Scientist: The target is a GDSL esterase/lipase from Prunus: MSSCDISKILLNYYCTAQLSYLQDFAVVTKFIIKQLAVDLERIYGLGVGKIAVTAIGPLGCLPRMTSFLSYQNCSEVANLVSIFHNQILRQKVEELNKETKKSSFVILDLYNASLSAIMLPKHHQGYSTLQINPLKPCCVGVSNEYSCGSVDESGAKKYTVCDKPKLSFFWDTIHPSQNGWHEVYSAIKSSLRQLYL

The starting binder is a nanobody, numbered sequentially along its chain: QVQLAESGGGLVQPGGSLRLSCSASGGTGLLDYMGWYRQAPGKQRELVASIDMGPSGPTNYADSVKGRFTISRDNVEKRVYLEMNNLKPEDTAVYYCNALVFFRDYWGQGTQVTVSS

How does it sit?

Colleague: Every structure and binding outcome here is computed, with nothing measured. The binder's CDR3 sets F102 and F103 into a largely hydrophobic patch around target L11, C15, L59 and M65, while its D105 forms a salt bridge with target R64. CDR1 runs along target L19 and reaches M65 and F68. CDR2 faces the target's stretch from F68 to E76.

Scientist: What happens with F to L at position 103, in CDR3?

Colleague: That is predicted to diminish binding. The phenylalanine touches target C4, L11, C15, L62, R64 and M65, and its backbone hydrogen-bonds to R64. Leucine keeps only C15 and M65, and CDR1 loses its backbone bonds to target L19. The smaller side chain probably underfills the patch.

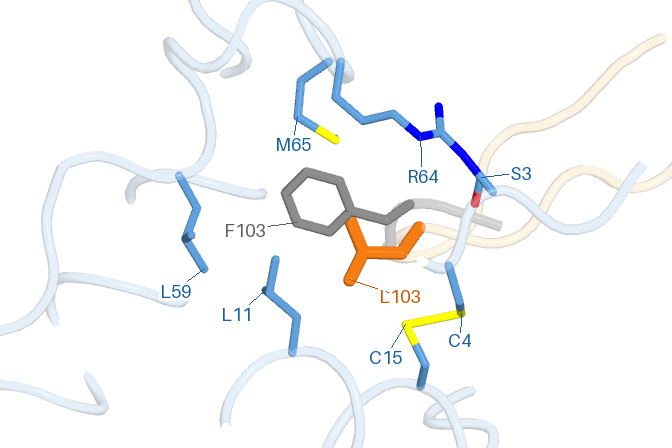
F to L at position 103 near target C15, R64 and M65, with the old side chain gray, the new one orange and target residues blue. The close-ups each come from a single predicted structure, whose polar contacts are dashed; some don't hold up in repeat predictions, and the text doesn't count them.

Scientist: And D to R at position 52, in CDR2?

Colleague: A predicted gain, so this variant becomes the template we build on. The aspartate sits close to target E76, negative against negative. Arginine removes that repulsion, hydrogen-bonds to the backbone of target M65 and N73, and lies against F68, L69 and S75. Both charge and reach plausibly help. CDR1 also trades its bonds to target L19 for one from binder G29 to S20.

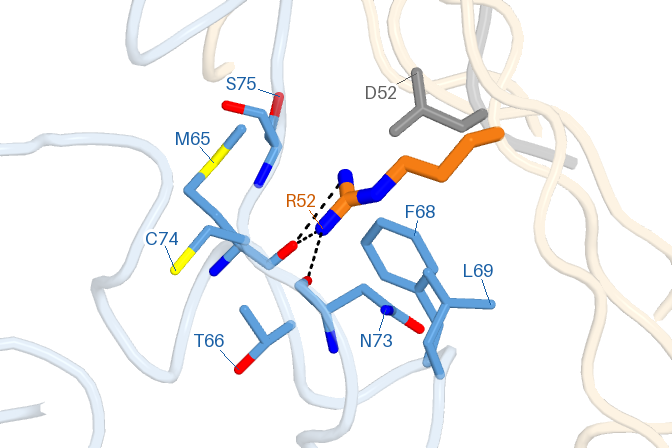
D to R at position 52, among target M65, F68, L69, N73 and S75.

Scientist: What about G to F at position 29 with Y to A at position 33, both in CDR1?

Colleague: Predicted binding stays about level, and the template stands. Position 29 exchanges its backbone bond with target S20 for contact with Y21. Alanine still touches target F68, as the tyrosine does, and binder Y37 joins it there. This variant cannot separate the two effects.

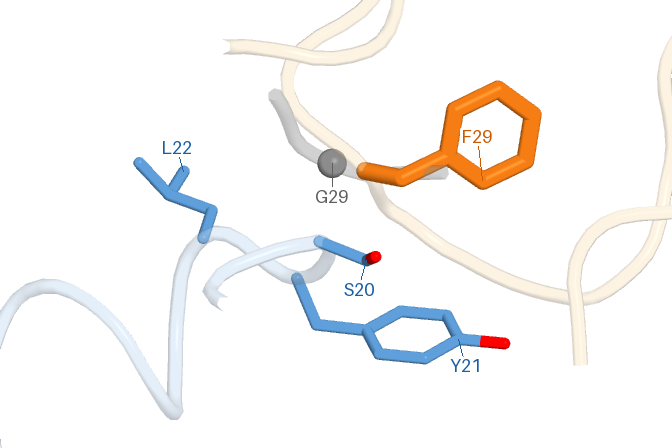
G to F at position 29, beside target S20, Y21 and L22.

Scientist: Suppose G to F at position 29 comes with P to I at position 58, in CDR2.

Colleague: The pair is predicted to diminish binding. Isoleucine keeps the proline's contact with target N73 and adds Q72. However, position 29 again gives up its S20 bond for Y21, and binder F103 loses target L62. Neither change can be blamed individually yet.

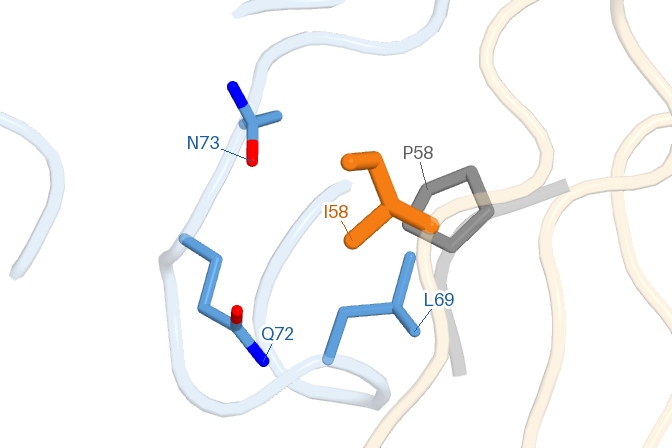
P to I at position 58, near target L69, Q72 and N73.

Scientist: How does R to V at position 104, in CDR3, fare?

Colleague: It is essentially neutral in the prediction and is not kept. Arginine rests against target C4 and Q18, and valine retains Q18. The positive charge seems dispensable here.

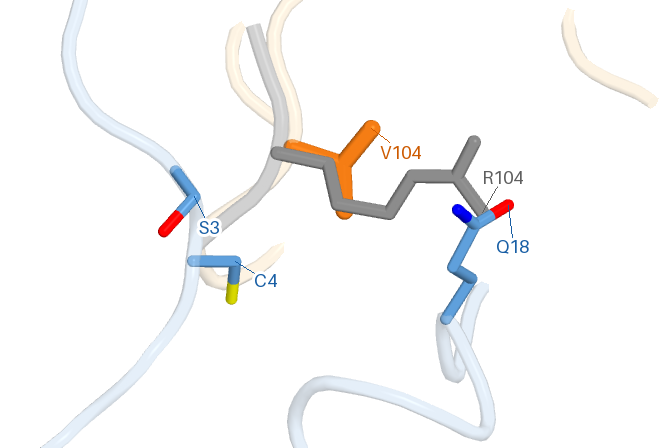
R to V at position 104, with target S3, C4 and Q18.

Scientist: Within CDR2, what about G to S at position 54 plus P to I at position 58?

Colleague: Together they give a predicted loss. The glycine only grazes target E76 and V77, whereas serine hydrogen-bonds to E76. But binder P55 and S56 lose their hold on E76, while position 58 stays against N73. One new bond may not repay disturbing the neighbours.

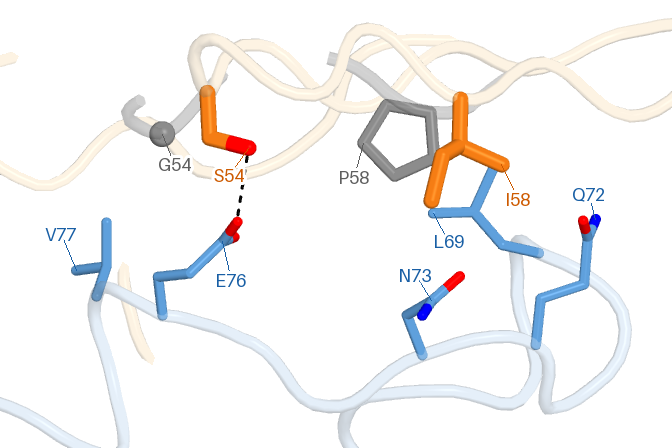
G to S at position 54 and P to I at position 58, near target Q72, N73, E76 and V77.

Scientist: And G to F at position 29 alone?

Colleague: By itself it is predicted to diminish binding. The ring touches target S20, but the backbone bond there disappears, and binder F103 loses L62 and its bond to R64. Glycine's flexibility may let CDR1 meet the target without unsettling CDR3.

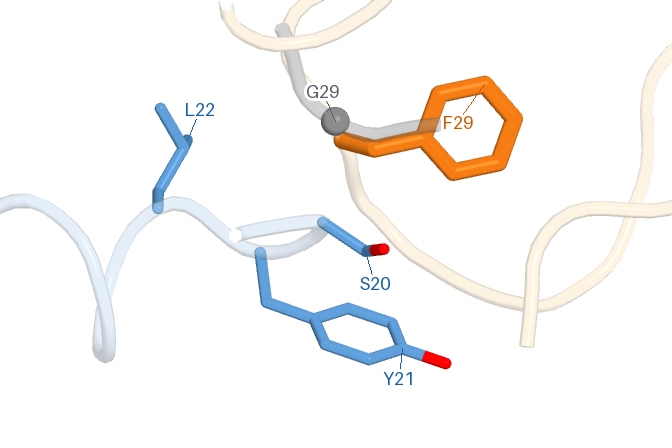
G to F at position 29, shown with target S20, Y21 and L22.

Scientist: What if G to F at position 29 accompanies G to S at position 54?

Colleague: The result is a predicted loss. The phenylalanine forfeits the bond to target S20 and only brushes Y21, and the serine hardly reaches E76. Binder P55 and S56 let go of E76, as in the other variant with this serine, suggesting that the turn prefers glycine.

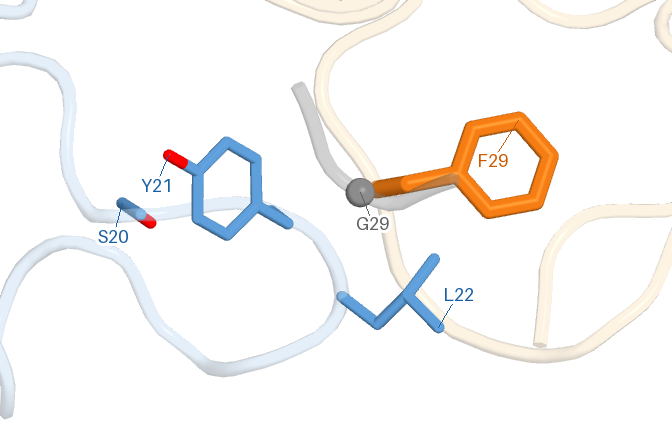
G to F at position 29, next to target S20, Y21 and L22.

Scientist: What does S to N at position 50, in CDR2, do?

Colleague: It is predicted to diminish binding sharply. Serine hydrogen-bonds to the backbone of target F68, while asparagine merely skims L69. Binder R52 gains a salt bridge with target E76 but loses L69 and its bonds to M65 and N73. There seems to be room only for a small side chain, and the salt bridge does not make up the difference.

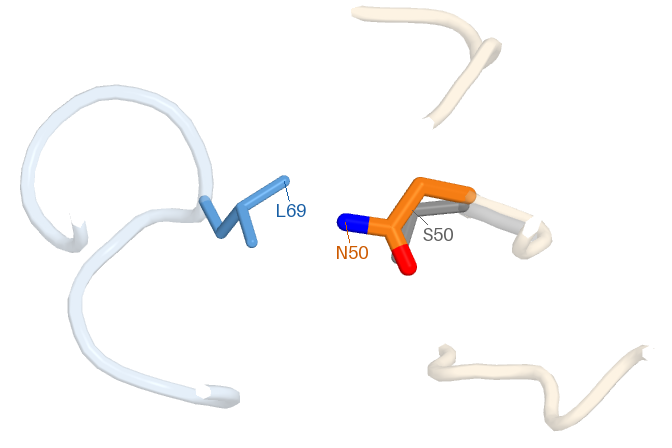
S to N at position 50 near target L69, with the old binder overlaid on the new pose.

Scientist: How about G to F at position 26, in CDR1?

Colleague: That brings a predicted loss. Glycine lightly touches target Y21, and the ring finds no lasting partner. The contacts offer little explanation, though the loop may need glycine's freedom.

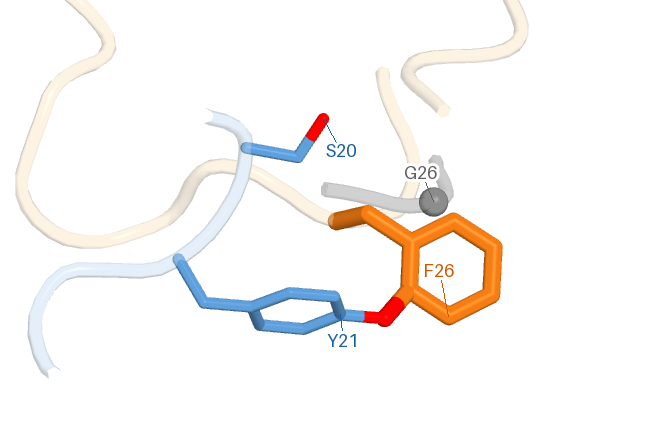
G to F at position 26, near target S20 and Y21.

Scientist: And N to L at position 98, in CDR3?

Colleague: Predicted binding hardly moves, so the template stays. Asparagine makes no consistent contact, while leucine reaches target F68. The hydrophobic match is sensible, but brings no clear benefit here.

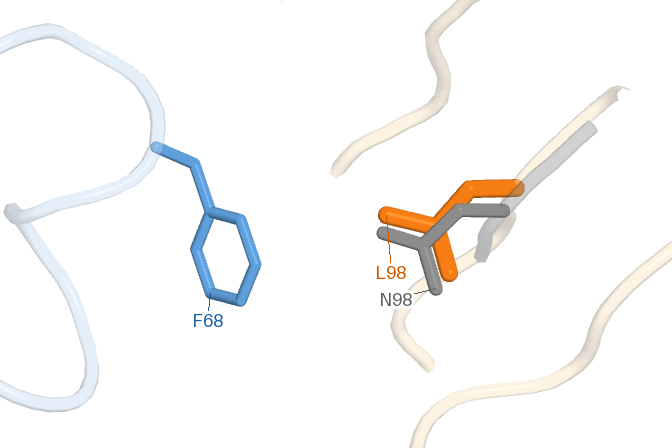
N to L at position 98, beside target F68.

Scientist: What comes of P to R at position 55, in CDR2?

Colleague: The change is predicted to diminish binding. Proline rests against target E76, which arginine scarcely touches despite its opposite charge. Binder S56 loses its bonds to E76, and P58 leaves N73. Proline's rigidity probably holds the turn in shape.

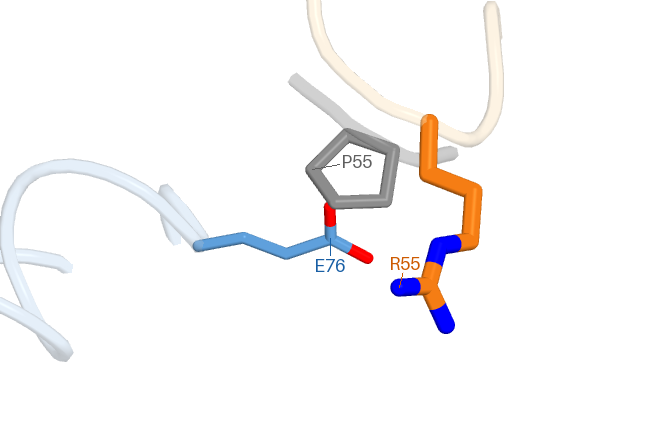
P to R at position 55, beside target E76.

Scientist: What about Y to A at position 33 alone?

Colleague: It is predicted to boost binding and joins R52 in the template. Both side chains touch target F68, and the only addition is binder Q44 against target E145, so the contacts explain little. Perhaps the tyrosine is surplus bulk now that R52 engages M65, L69 and S75, its original partners. This gain may have offset the phenylalanine at 29 in their shared variant.

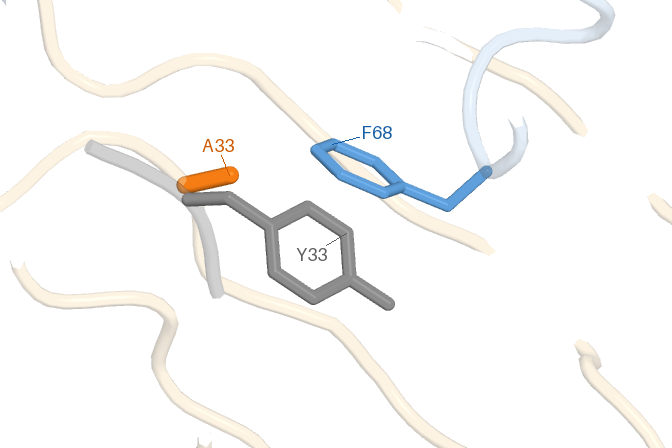
Y to A at position 33, beside target F68.

Scientist: On that template, what about P to I at position 58 with N to L at position 98?

Colleague: The combination yields a predicted gain, and both are carried forward. Isoleucine stays against target N73, and leucine adds contact with F68. Binder Y37 also meets F68, though R52 and N60 no longer lean on it, and binder T59 and N60 hydrogen-bond to target Q72. Neither change is isolated on this template, so the credit belongs to the pair.

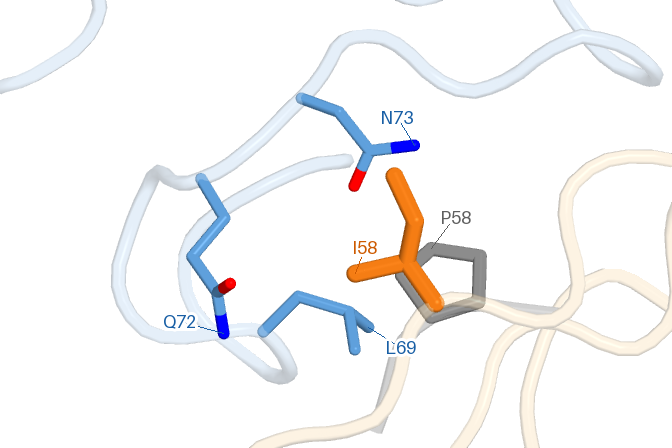
P to I at position 58, with target L69, Q72 and N73.

Scientist: And L to P at position 30, in CDR1, with F to H at position 103?

Colleague: They are predicted to diminish binding. The leucine touches target L19, L22, V77 and V81, whereas proline keeps only V77 and picks up F25. Histidine preserves the backbone bond to target R64 but loses the packing against L62, R64 and M65. Both changes give up hydrophobic contact, and either could be responsible.

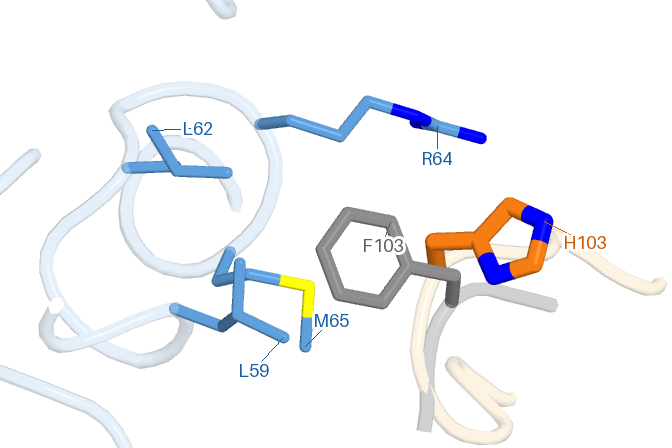
F to H at position 103, near target L59, L62, R64 and M65.

Scientist: What does R to V at position 104 do on this template?

Colleague: Predicted binding is about unchanged, so arginine stays. Its hydrogen bond to the backbone of target C15 gives way to a valine contact with S2, and binder F103 gains I6. The position again looks tolerant.

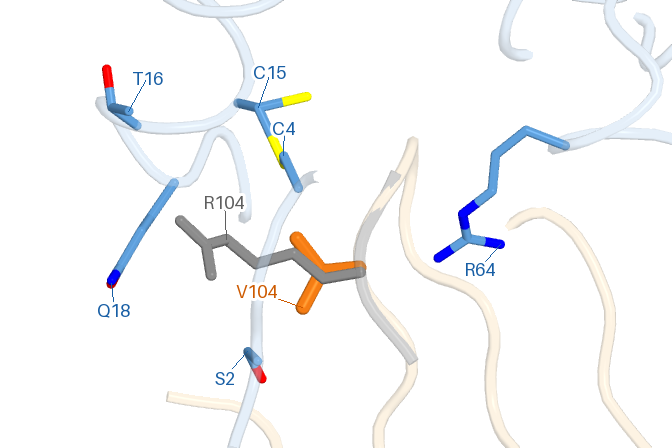
R to V at position 104, with target S2, C15 and Q18.

Scientist: Which design comes out best overall?

Colleague: The one carrying A33, R52, I58 and L98, a large predicted gain over the start, with a confidently modelled interface: QVQLAESGGGLVQPGGSLRLSCSASGGTGLLDAMGWYRQAPGKQRELVASIRMGPSGITNYADSVKGRFTISRDNVEKRVYLEMNNLKPEDTAVYYCLALVFFRDYWGQGTQVTVSS

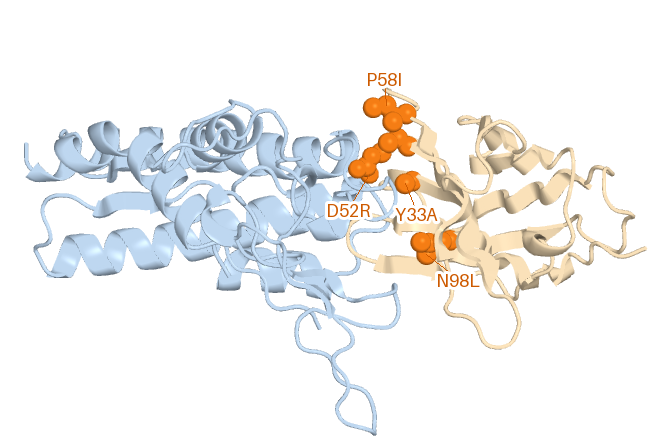
The whole final complex, with the target pale blue, the binder pale orange and the side chains that differ from the start as orange spheres.

Scientist: So what does this target want from a binder?

Colleague: The predictions favor large hydrophobic side chains on its helical surface: binder F103 against target L62 and M65, with F102 and L30 around L19 and V81. Binder D105 pairs with target R64, though its contribution is untested. Along the target's stretch from M65 to E76, they favor a long hydrogen-bond donor, R52, beside a small polar S50. Around target F68 they favor a small A33, and L98 when accompanied by I58 against target N73.

They disfavor an acid at 52 near target E76, a larger residue at 50, leucine at 103, and bulky rings replacing G26 or G29. They also favor leaving binder G54, P55 and S56 intact, since every variant that alters this turn loses S56's bonds to target E76.